The target was Dephospho-CoA kinase domain containing, isoform CRA_c.

Target sequence: MFLVGLTGGIASGKSSVIQVFQQLGCAVIDVDVIARHIVQPGCPAHRRIVEAFGTEVLLENGDINRKVLGDLIFNQPDRRQLLNSITHPEIRKEMMKETFKYFLRAGNVPTRLLVSTSF

Starting nanobody, numbered sequentially along the chain: QVQLVESGGGLVQAGGSLRLSCAASGSISSIDSMGWYRQAPGKERELVAAIQLENGKTYYADSVKGRFTISRDNAKNTVYLQMNSLKPEDTAVYYCAAEGFLFITSYWGQGTQVTVSS

Structure prediction before any mutation:
Amino acid sequence: MFLVGLTGGIASGKSSVIQVFQQLGCAVIDVDVIARHIVQPGCPAHRRIVEAFGTEVLLENGDINRKVLGDLIFNQPDRRQLLNSITHPEIRKEMMKETFKYFLRAGNVPTRLLVSTSF
Amino acid sequence: QVQLVESGGGLVQAGGSLRLSCAASGSISSIDSMGWYRQAPGKERELVAAIQLENGKTYYADSVKGRFTISRDNAKNTVYLQMNSLKPEDTAVYYCAAEGFLFITSYWGQGTQVTVSS
């Protein structure tokens, strides 16, 4: 298995390295998909968001109201840092689990994996 | 996976205007906000203007209020920064940025140089 990490701090080219790896058949772990998963009701980040921001950031069905929460953090760096301190640990855990799944597969079948880190 | 392509930078006289464009492609349904940052030599990158894509709410840094306008074209997934009454202190590399779900993920363009001469 071949693992490649990309950081959002590299502003090097006019074309995305991710697109090249996808054209070569690499699997991609998408942090944005993980982010949506880890804030669902029942997940630790959901509870901690409610503790930090209150129930007013929820929809009636209990899901995060991204409009309301987005408005609170849109231009407030300290609130954005608070939300990141809650969500980033859970995202890192999920990324490690997804990476480990591909590692186990590579024991029987060659697999190429690209981890996209946009945060 | 979101790609951002900036255009419209260049050299302009003080008091002049420029319009920057940022076209987004890829997984654009995952973007909640787009905006412009700038970085002058020896300074930290600063947020200049931003727009929330769903509701159109905007933000402007105090240094650009009244002079810069951010707008969007939903049909083209493109955001514009109209920069009027430009000053030499506006000289910087301007970066387009897109913010994903709950601002957890960020995507960046390559930057475009804006130079304002006196």

All structures and binding outcomes here were predicted by computation, and none was checked by experiment.

The first round changed two residues in the binder's CDR3 loop, Glu99→Gly and Phe101→Asp. Glu99 had formed a salt bridge with target Arg80, while Phe101 had rested against target Ala35, Arg36, Val39 and Arg66 and made a backbone hydrogen bond to target Asp32. The pair was expected to hurt binding, so the starting design remained the baseline. The variant could not be placed on the target with confidence. Removing the charge or the ring could have been responsible.

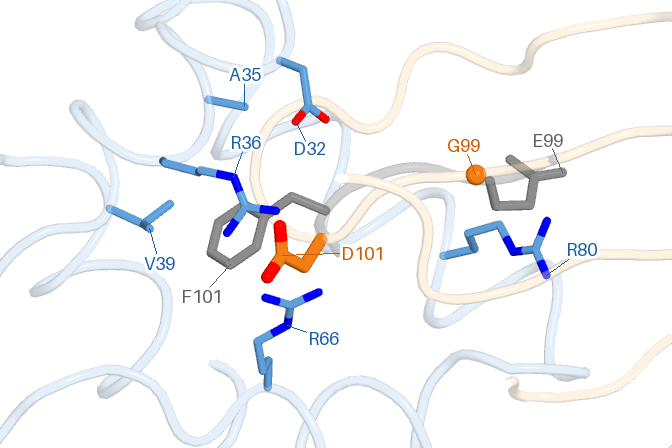
Glu99→Gly and Phe101→Asp are laid onto the earlier pose near target Arg36, Arg66 and Arg80, with old side chains gray, new ones orange and target residues blue. Here and below, any dashes link polar atoms that lie close in one sampled model; the discussion ignores those that don't recur across predictions.

Next came Asn55→Arg in CDR2, where the asparagine had only grazed target Asp71. Predicted binding stayed about level, and the change was not kept. The arginine lay against target Lys67 and formed a salt bridge with Asp71. Elsewhere, binder Tyr37 gained a hydrogen bond to target Arg80, while binder Ser106 lost its backbone pairing with target Ser118, so gains and losses may have cancelled.

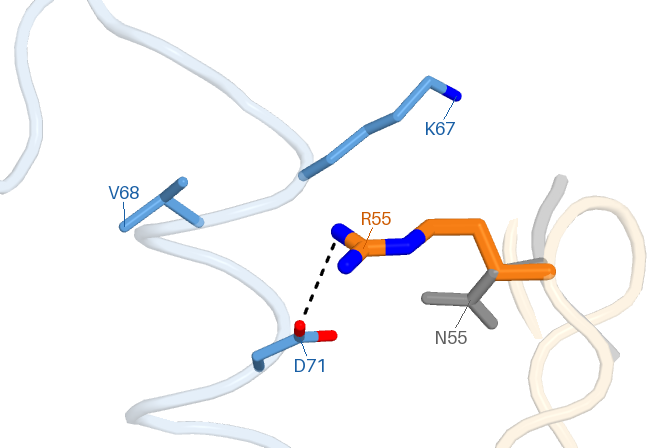
Asn55→Arg is shown beside target Lys67, Val68 and Asp71.

The third round combined Ser33→Leu in CDR1 with Glu99→Ser. The serine had been at the edge of target Phe74, and the glutamate had paired with target Arg80. Together the changes were expected to hurt, and both were dropped. No reliable pose emerged. Two unfavorable variants now shared the loss of Glu99, although neither isolated it.

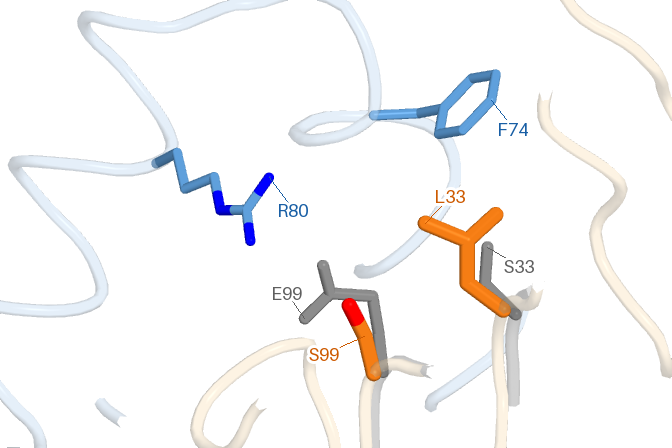
Ser33→Leu and Glu99→Ser appear with target Phe74 and Arg80.

Phe103→Asn replaced a CDR3 ring that had contacted target Gly70, Ile73, Phe74 and Arg80. It was expected to make little difference, and the baseline stood. The asparagine retained only the Ile73 contact, and binder Leu102 lost touch with target Ile64. The contacts did not explain why so much packing could be given up so cheaply.

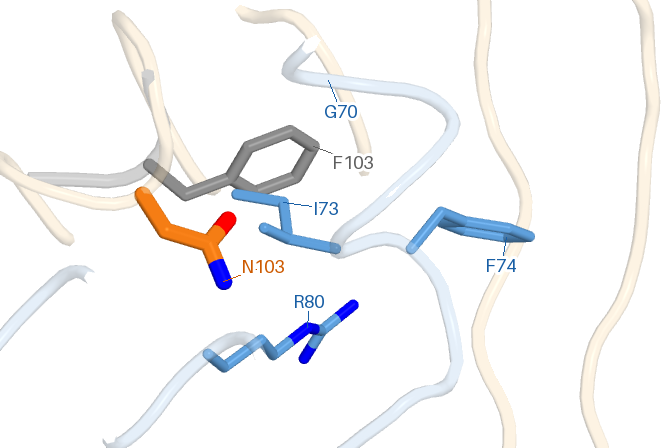
Phe103→Asn is drawn among target Gly70, Ile73, Phe74 and Arg80.

The fifth round made neighboring changes in CDR2, Thr58→Leu and Tyr59→Phe. Thr58 had scarcely reached target Phe74, whereas Tyr59 had leaned on both Phe74 and Asn75. The pair was expected neither to help nor to hurt and was set aside. Both new residues kept the old contacts, suggesting that the tyrosine hydroxyl mattered little here. The salt bridge between binder Glu99 and target Arg80 also disappeared, with no evident net cost.

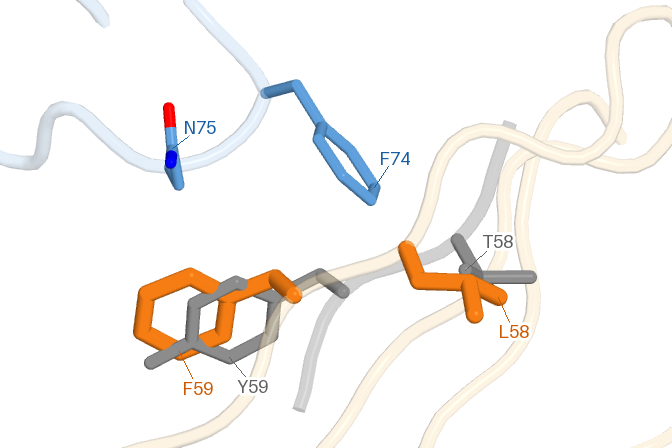
Thr58→Leu and Tyr59→Phe are shown with target Phe74 and Asn75.

Glu54→Tyr, also in CDR2, replaced a residue that had lain against target Lys67 and formed a salt bridge with it. This was expected to hurt binding, so Glu54 stayed. The variant had no trustworthy pose to inspect. Plausibly, a bulky neutral ring was a poorer partner for the positive lysine than a carboxylate had been.

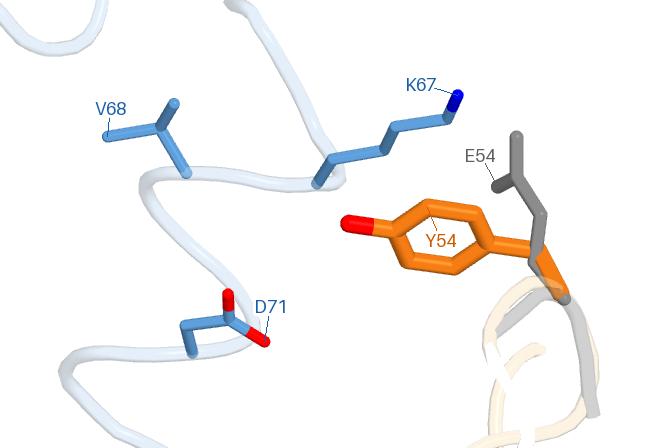
Glu54→Tyr is laid onto the earlier pose beside target Lys67, Val68 and Asp71.

The seventh round tried Gln52→His in CDR2. The glutamine had hydrogen-bonded to target Asp71 and touched target Phe74. The change was expected to help greatly, and it entered the baseline. Histidine kept the Phe74 contact, while binder Asn55 took over hydrogen bonding to Asp71. Binder Leu102 exchanged target Ile64 for Leu83, and binder Tyr59 left Phe74. A compact, flat ring may have suited the aromatic Phe74 better than a flexible amide, though the surrounding adjustments could also have contributed.

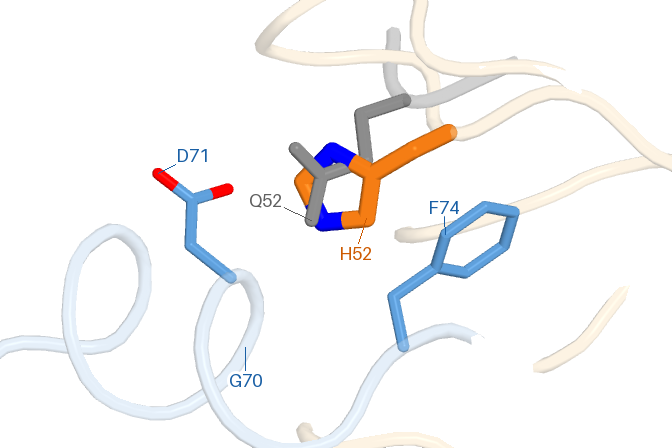
Gln52→His appears with target Gly70, Asp71 and Phe74.

Tyr107→Ser shortened a CDR3 residue that, in the new baseline, only brushed target Ser15 and Asp32. It too was expected to help and was carried forward. The serine itself hardly reached target Ser118, but binder Trp108 gained a hydrogen bond to that residue, binder Ile104 gained a backbone hydrogen bond to target His88, and binder Tyr59 met target Pro77. In exchange, binder Asn55 and Phe101 lost their hydrogen bonds, and Ile104 left target Ala35. Removing a large, little-used ring may have let the loop settle more favorably.

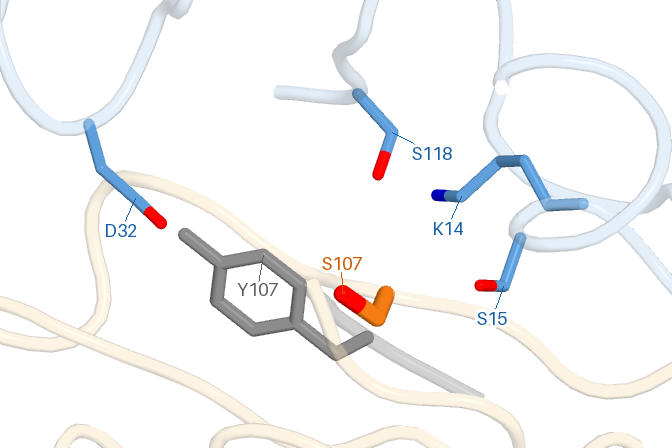
Tyr107→Ser is shown near target Lys14, Ser15, Asp32 and Ser118.

The ninth round moved one position back along CDR3 with Ser106→Asp. The serine had held target Ser118 through backbone hydrogen bonds. This change was expected to hurt badly and was discarded. The aspartate brought a negative charge close to target Asp32, and the Ser118 bonds vanished. Binder Gln1, Ile104 and Thr105 also lost their respective contacts with target Ile18, His88 and Val31. Repulsion between the carboxylates probably disturbed the loop, which illustrates how a side chain can matter even where the backbone makes the bonds.

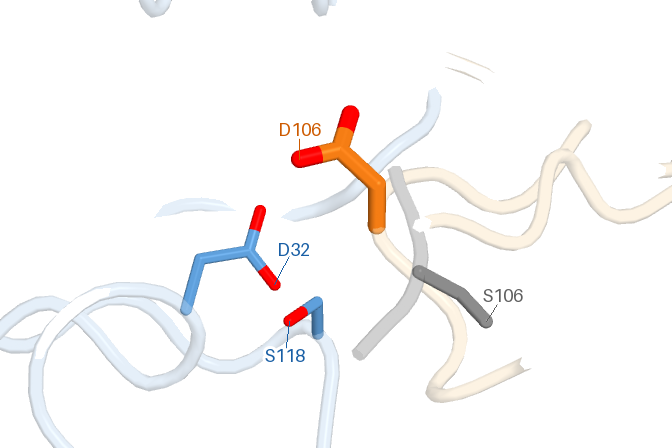
Ser106→Asp is drawn with target Asp32 and Ser118.

Phe103→Asp and Ser106→Ala were then tried together. The ring had covered target Gly70, Ile73, Phe74 and Arg80, and the serine's backbone had paired with target Ser118. The combination was expected to hurt severely, leaving the baseline as it was. No dependable pose was found. Since neutral asparagine had been tolerated at position 103 in an earlier baseline, placing a charge against a largely hydrophobic patch was a reasonable suspect, but the alanine could not be cleared.

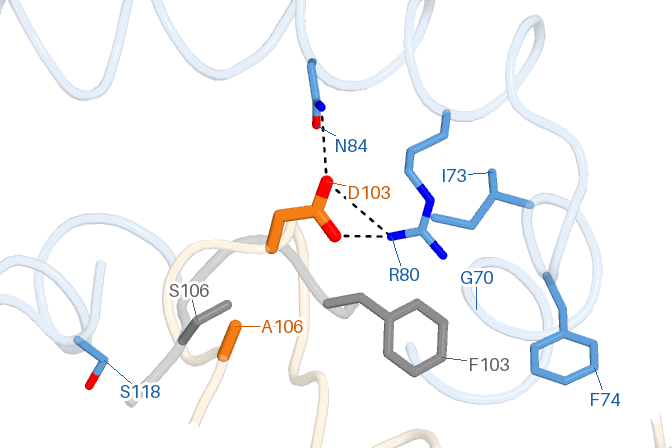
Phe103→Asp and Ser106→Ala appear with target Ile73, Phe74, Arg80 and Ser118.

The eleventh round made Asp32→Thr in the binder's CDR1, where the aspartate had formed a salt bridge with target Arg66. Binding was expected to suffer greatly, and the aspartate was retained. Threonine made only glancing contact with Arg66, and binder Trp108 lost its hydrogen bond to target Ser118. The charge pair was probably an important anchor, perhaps also steadying an arginine against which CDR3 rested.

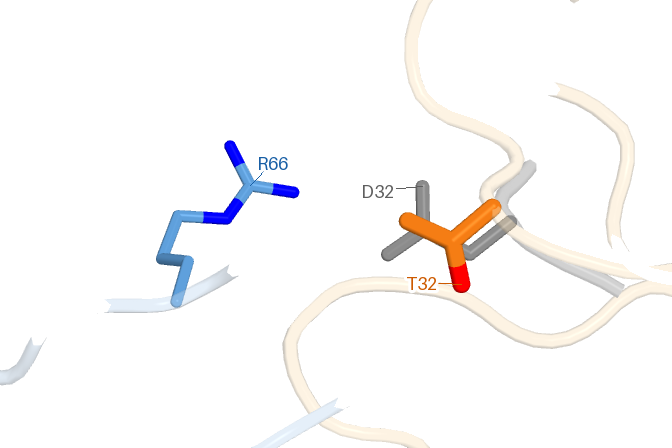
Binder Asp32→Thr is shown beside target Arg66.

Thr105→His altered a CDR3 residue that had nestled against target Val31 and Asp32 and hydrogen-bonded to the latter. It was expected to do considerable harm and was not adopted. Histidine preserved a hydrogen bond to target Asp32 but lost the close packing. Binder Leu102 left target Leu83, and target Ser118 lost both its backbone pairing with binder Ser106 and its bond to binder Trp108. The site seemed to favor a small side chain, with the larger ring displacing its neighbors.

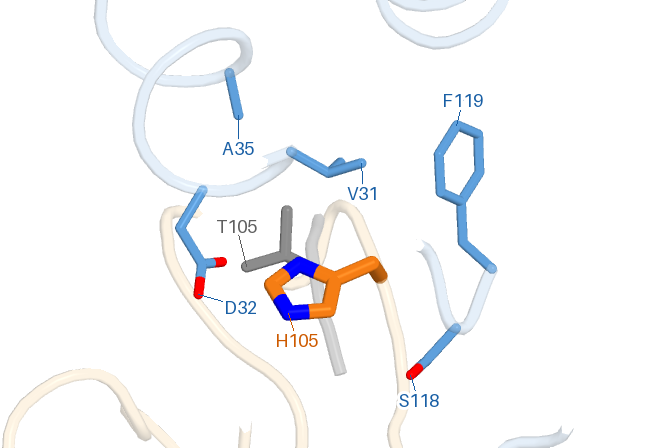
Thr105→His is drawn among target Val31, Asp32, Ala35, Ser118 and Phe119.

The thirteenth round paired Ala50→Val in CDR2 with Ser106→Lys in CDR3. The alanine had touched target Phe74, and the serine had made backbone hydrogen bonds to target Ser118. The pair was expected to help, and both changes joined the baseline. Valine stayed against Phe74, and lysine preserved the backbone bonds despite lying near the positive target Arg80. Binder Phe101 regained its backbone bond to target Asp32, while binder Ser33, Thr105 and Trp108 gave up some contact. Valine may have filled the space better, or lysine may have suited the neighborhood of the acidic target Asp32, but their effects could not be separated.

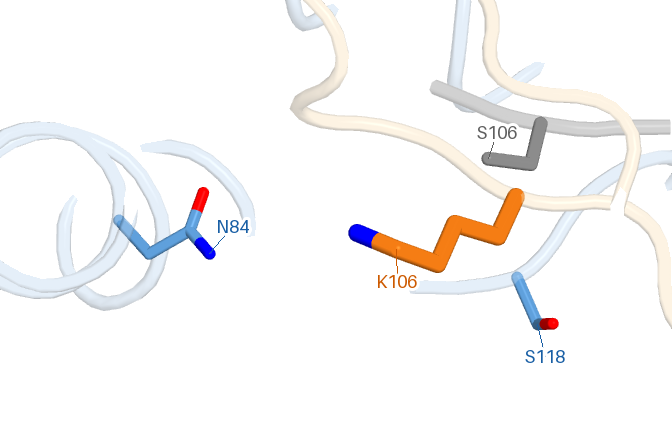
Ser106→Lys is shown with target Asn84 and Ser118.

His52→Arg returned to the CDR2 ring that lay against target Phe74. The change was expected to hurt, so histidine remained. Arginine contacted target Gly70 and Phe74 and formed a salt bridge with Asp71, and binder Glu54 met target Lys67. However, binder Ile104 lost its backbone bond to target His88. That loss, or the cost of confining a long charged side chain, may have outweighed the added contacts.

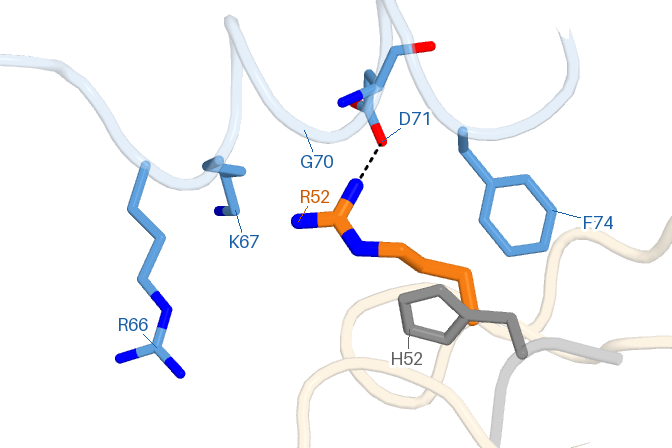
His52→Arg appears with target Lys67, Gly70, Asp71 and Phe74.

The fifteenth round tried Phe101→Leu. The CDR3 phenylalanine had spanned target Ala35, Arg36, Val39 and Arg66, with its backbone bonded to target Asp32. Leucine was expected to hurt binding and was not kept. It reached only the two arginines and lacked the backbone bond, although binder Lys106 no longer sat close to target Arg80. The shorter, branched side chain probably covered too little of this surface.

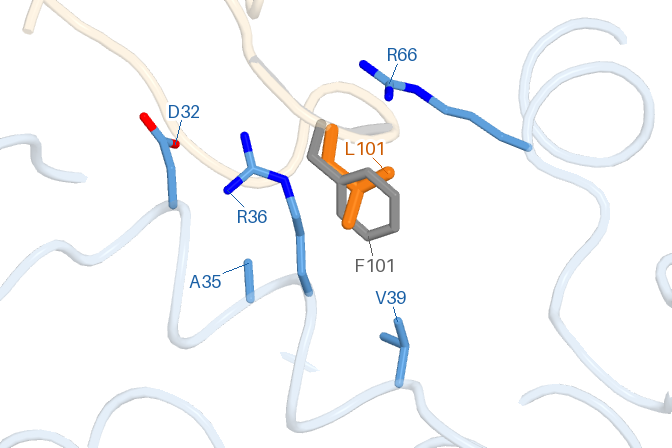
Phe101→Leu is drawn with target Asp32, Ala35, Arg36, Val39 and Arg66.

Phe101→Met replaced the same ring, starting from the same contacts. This time binding was expected to remain about the same, and phenylalanine stayed in the baseline. Methionine touched target Ala35 as well as Arg36 and Arg66, though it missed Val39 and the backbone bond. Comparison with leucine suggested that hydrophobic reach toward Ala35 mattered more than aromatic character.

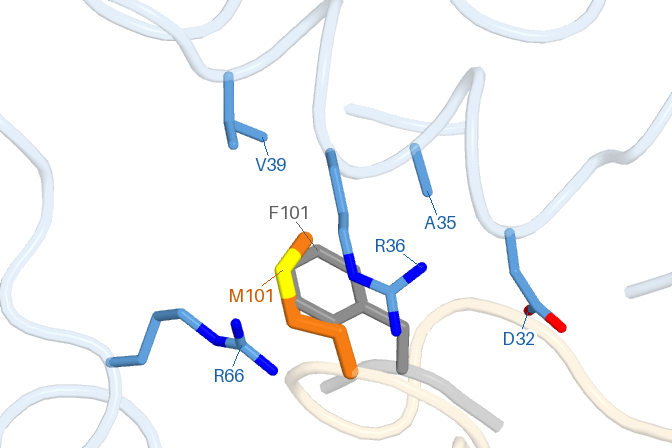
Phe101→Met is shown among target Asp32, Ala35, Arg36, Val39 and Arg66.

Ile51→Met changed a CDR2 residue that had only skimmed target Phe74. No appreciable effect was expected, and the baseline held. Methionine was just as peripheral, while binder Gln3 gained contact with target Lys14 and binder Lys106 was no longer near target Arg80. Position 51 probably contributed little directly with either side chain.

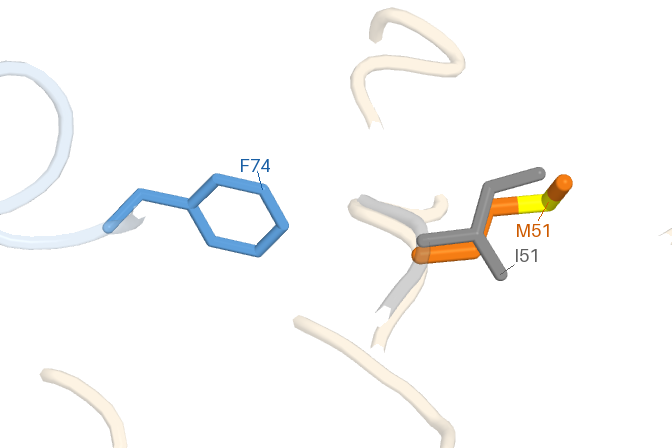
Ile51→Met appears beside target Phe74.

The eighteenth round made Glu99→Tyr, replacing the CDR3 salt-bridge partner of target Arg80. It was expected to hurt greatly and was rejected. The variant's position on the target was uncertain. This single change supported the importance of Glu99, but the salt bridge had vanished harmlessly in the fifth round, so tyrosine's bulk or an altered loop shape may have mattered alongside the lost charge.

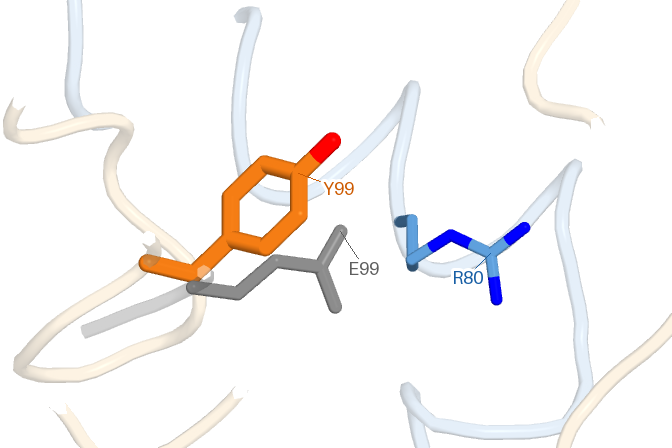
Glu99→Tyr is shown with target Arg80.

The best design overall was the baseline set in the thirteenth round, carrying Ala50→Val, Gln52→His, Ser106→Lys and Tyr107→Ser. It was predicted to bind far better than the starting nanobody, and its interface was modelled with confidence.

Final sequence: QVQLVESGGGLVQAGGSLRLSCAASGSISSIDSMGWYRQAPGKERELVAVIHLENGKTYYADSVKGRFTISRDNAKNTVYLQMNSLKPEDTAVYYCAAEGFLFITKSWGQGTQVTVSS

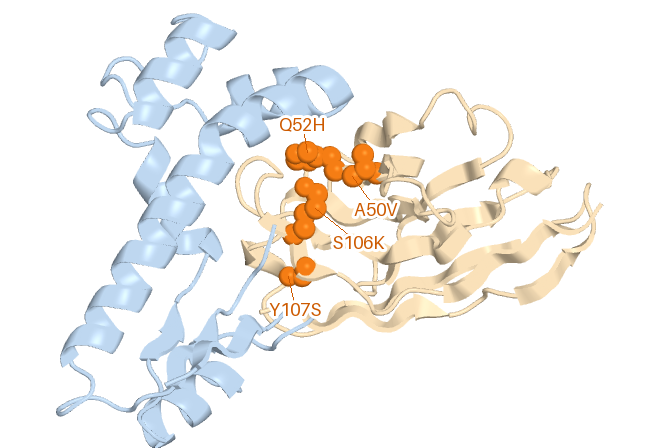
The whole final complex is shown with the target pale blue, the binder pale orange and the side chains that differ from the start as orange spheres.

Taken together, the predictions favored a binder with acidic residues facing two target arginines: binder Asp32 opposite Arg66 and, with a less certain mechanism, Glu99 opposite Arg80. Against target Phe74, they preferred histidine at binder position 52 to glutamine or arginine, even though both alternatives bonded to target Asp71.

CDR3 carried much of the modelled interface. Position 101 did best with a long hydrophobic side chain, phenylalanine or methionine, and position 105 with small threonine beside target Val31 and Asp32. Binder Leu102 and Ile104 supplied hydrophobic contact around target Leu83 but were never varied, while position 103 accepted phenylalanine or asparagine. Position 106 fared well when its backbone stayed paired with target Ser118, with lysine favored there in combination with Val50, and position 107 did better with serine than tyrosine.

The predictions argued against removing the binder's acids at positions 32 and 99, putting tyrosine at 54, shortening 101 to leucine, enlarging 105 to histidine, and introducing a negative charge at 106 or, less certainly, at 103.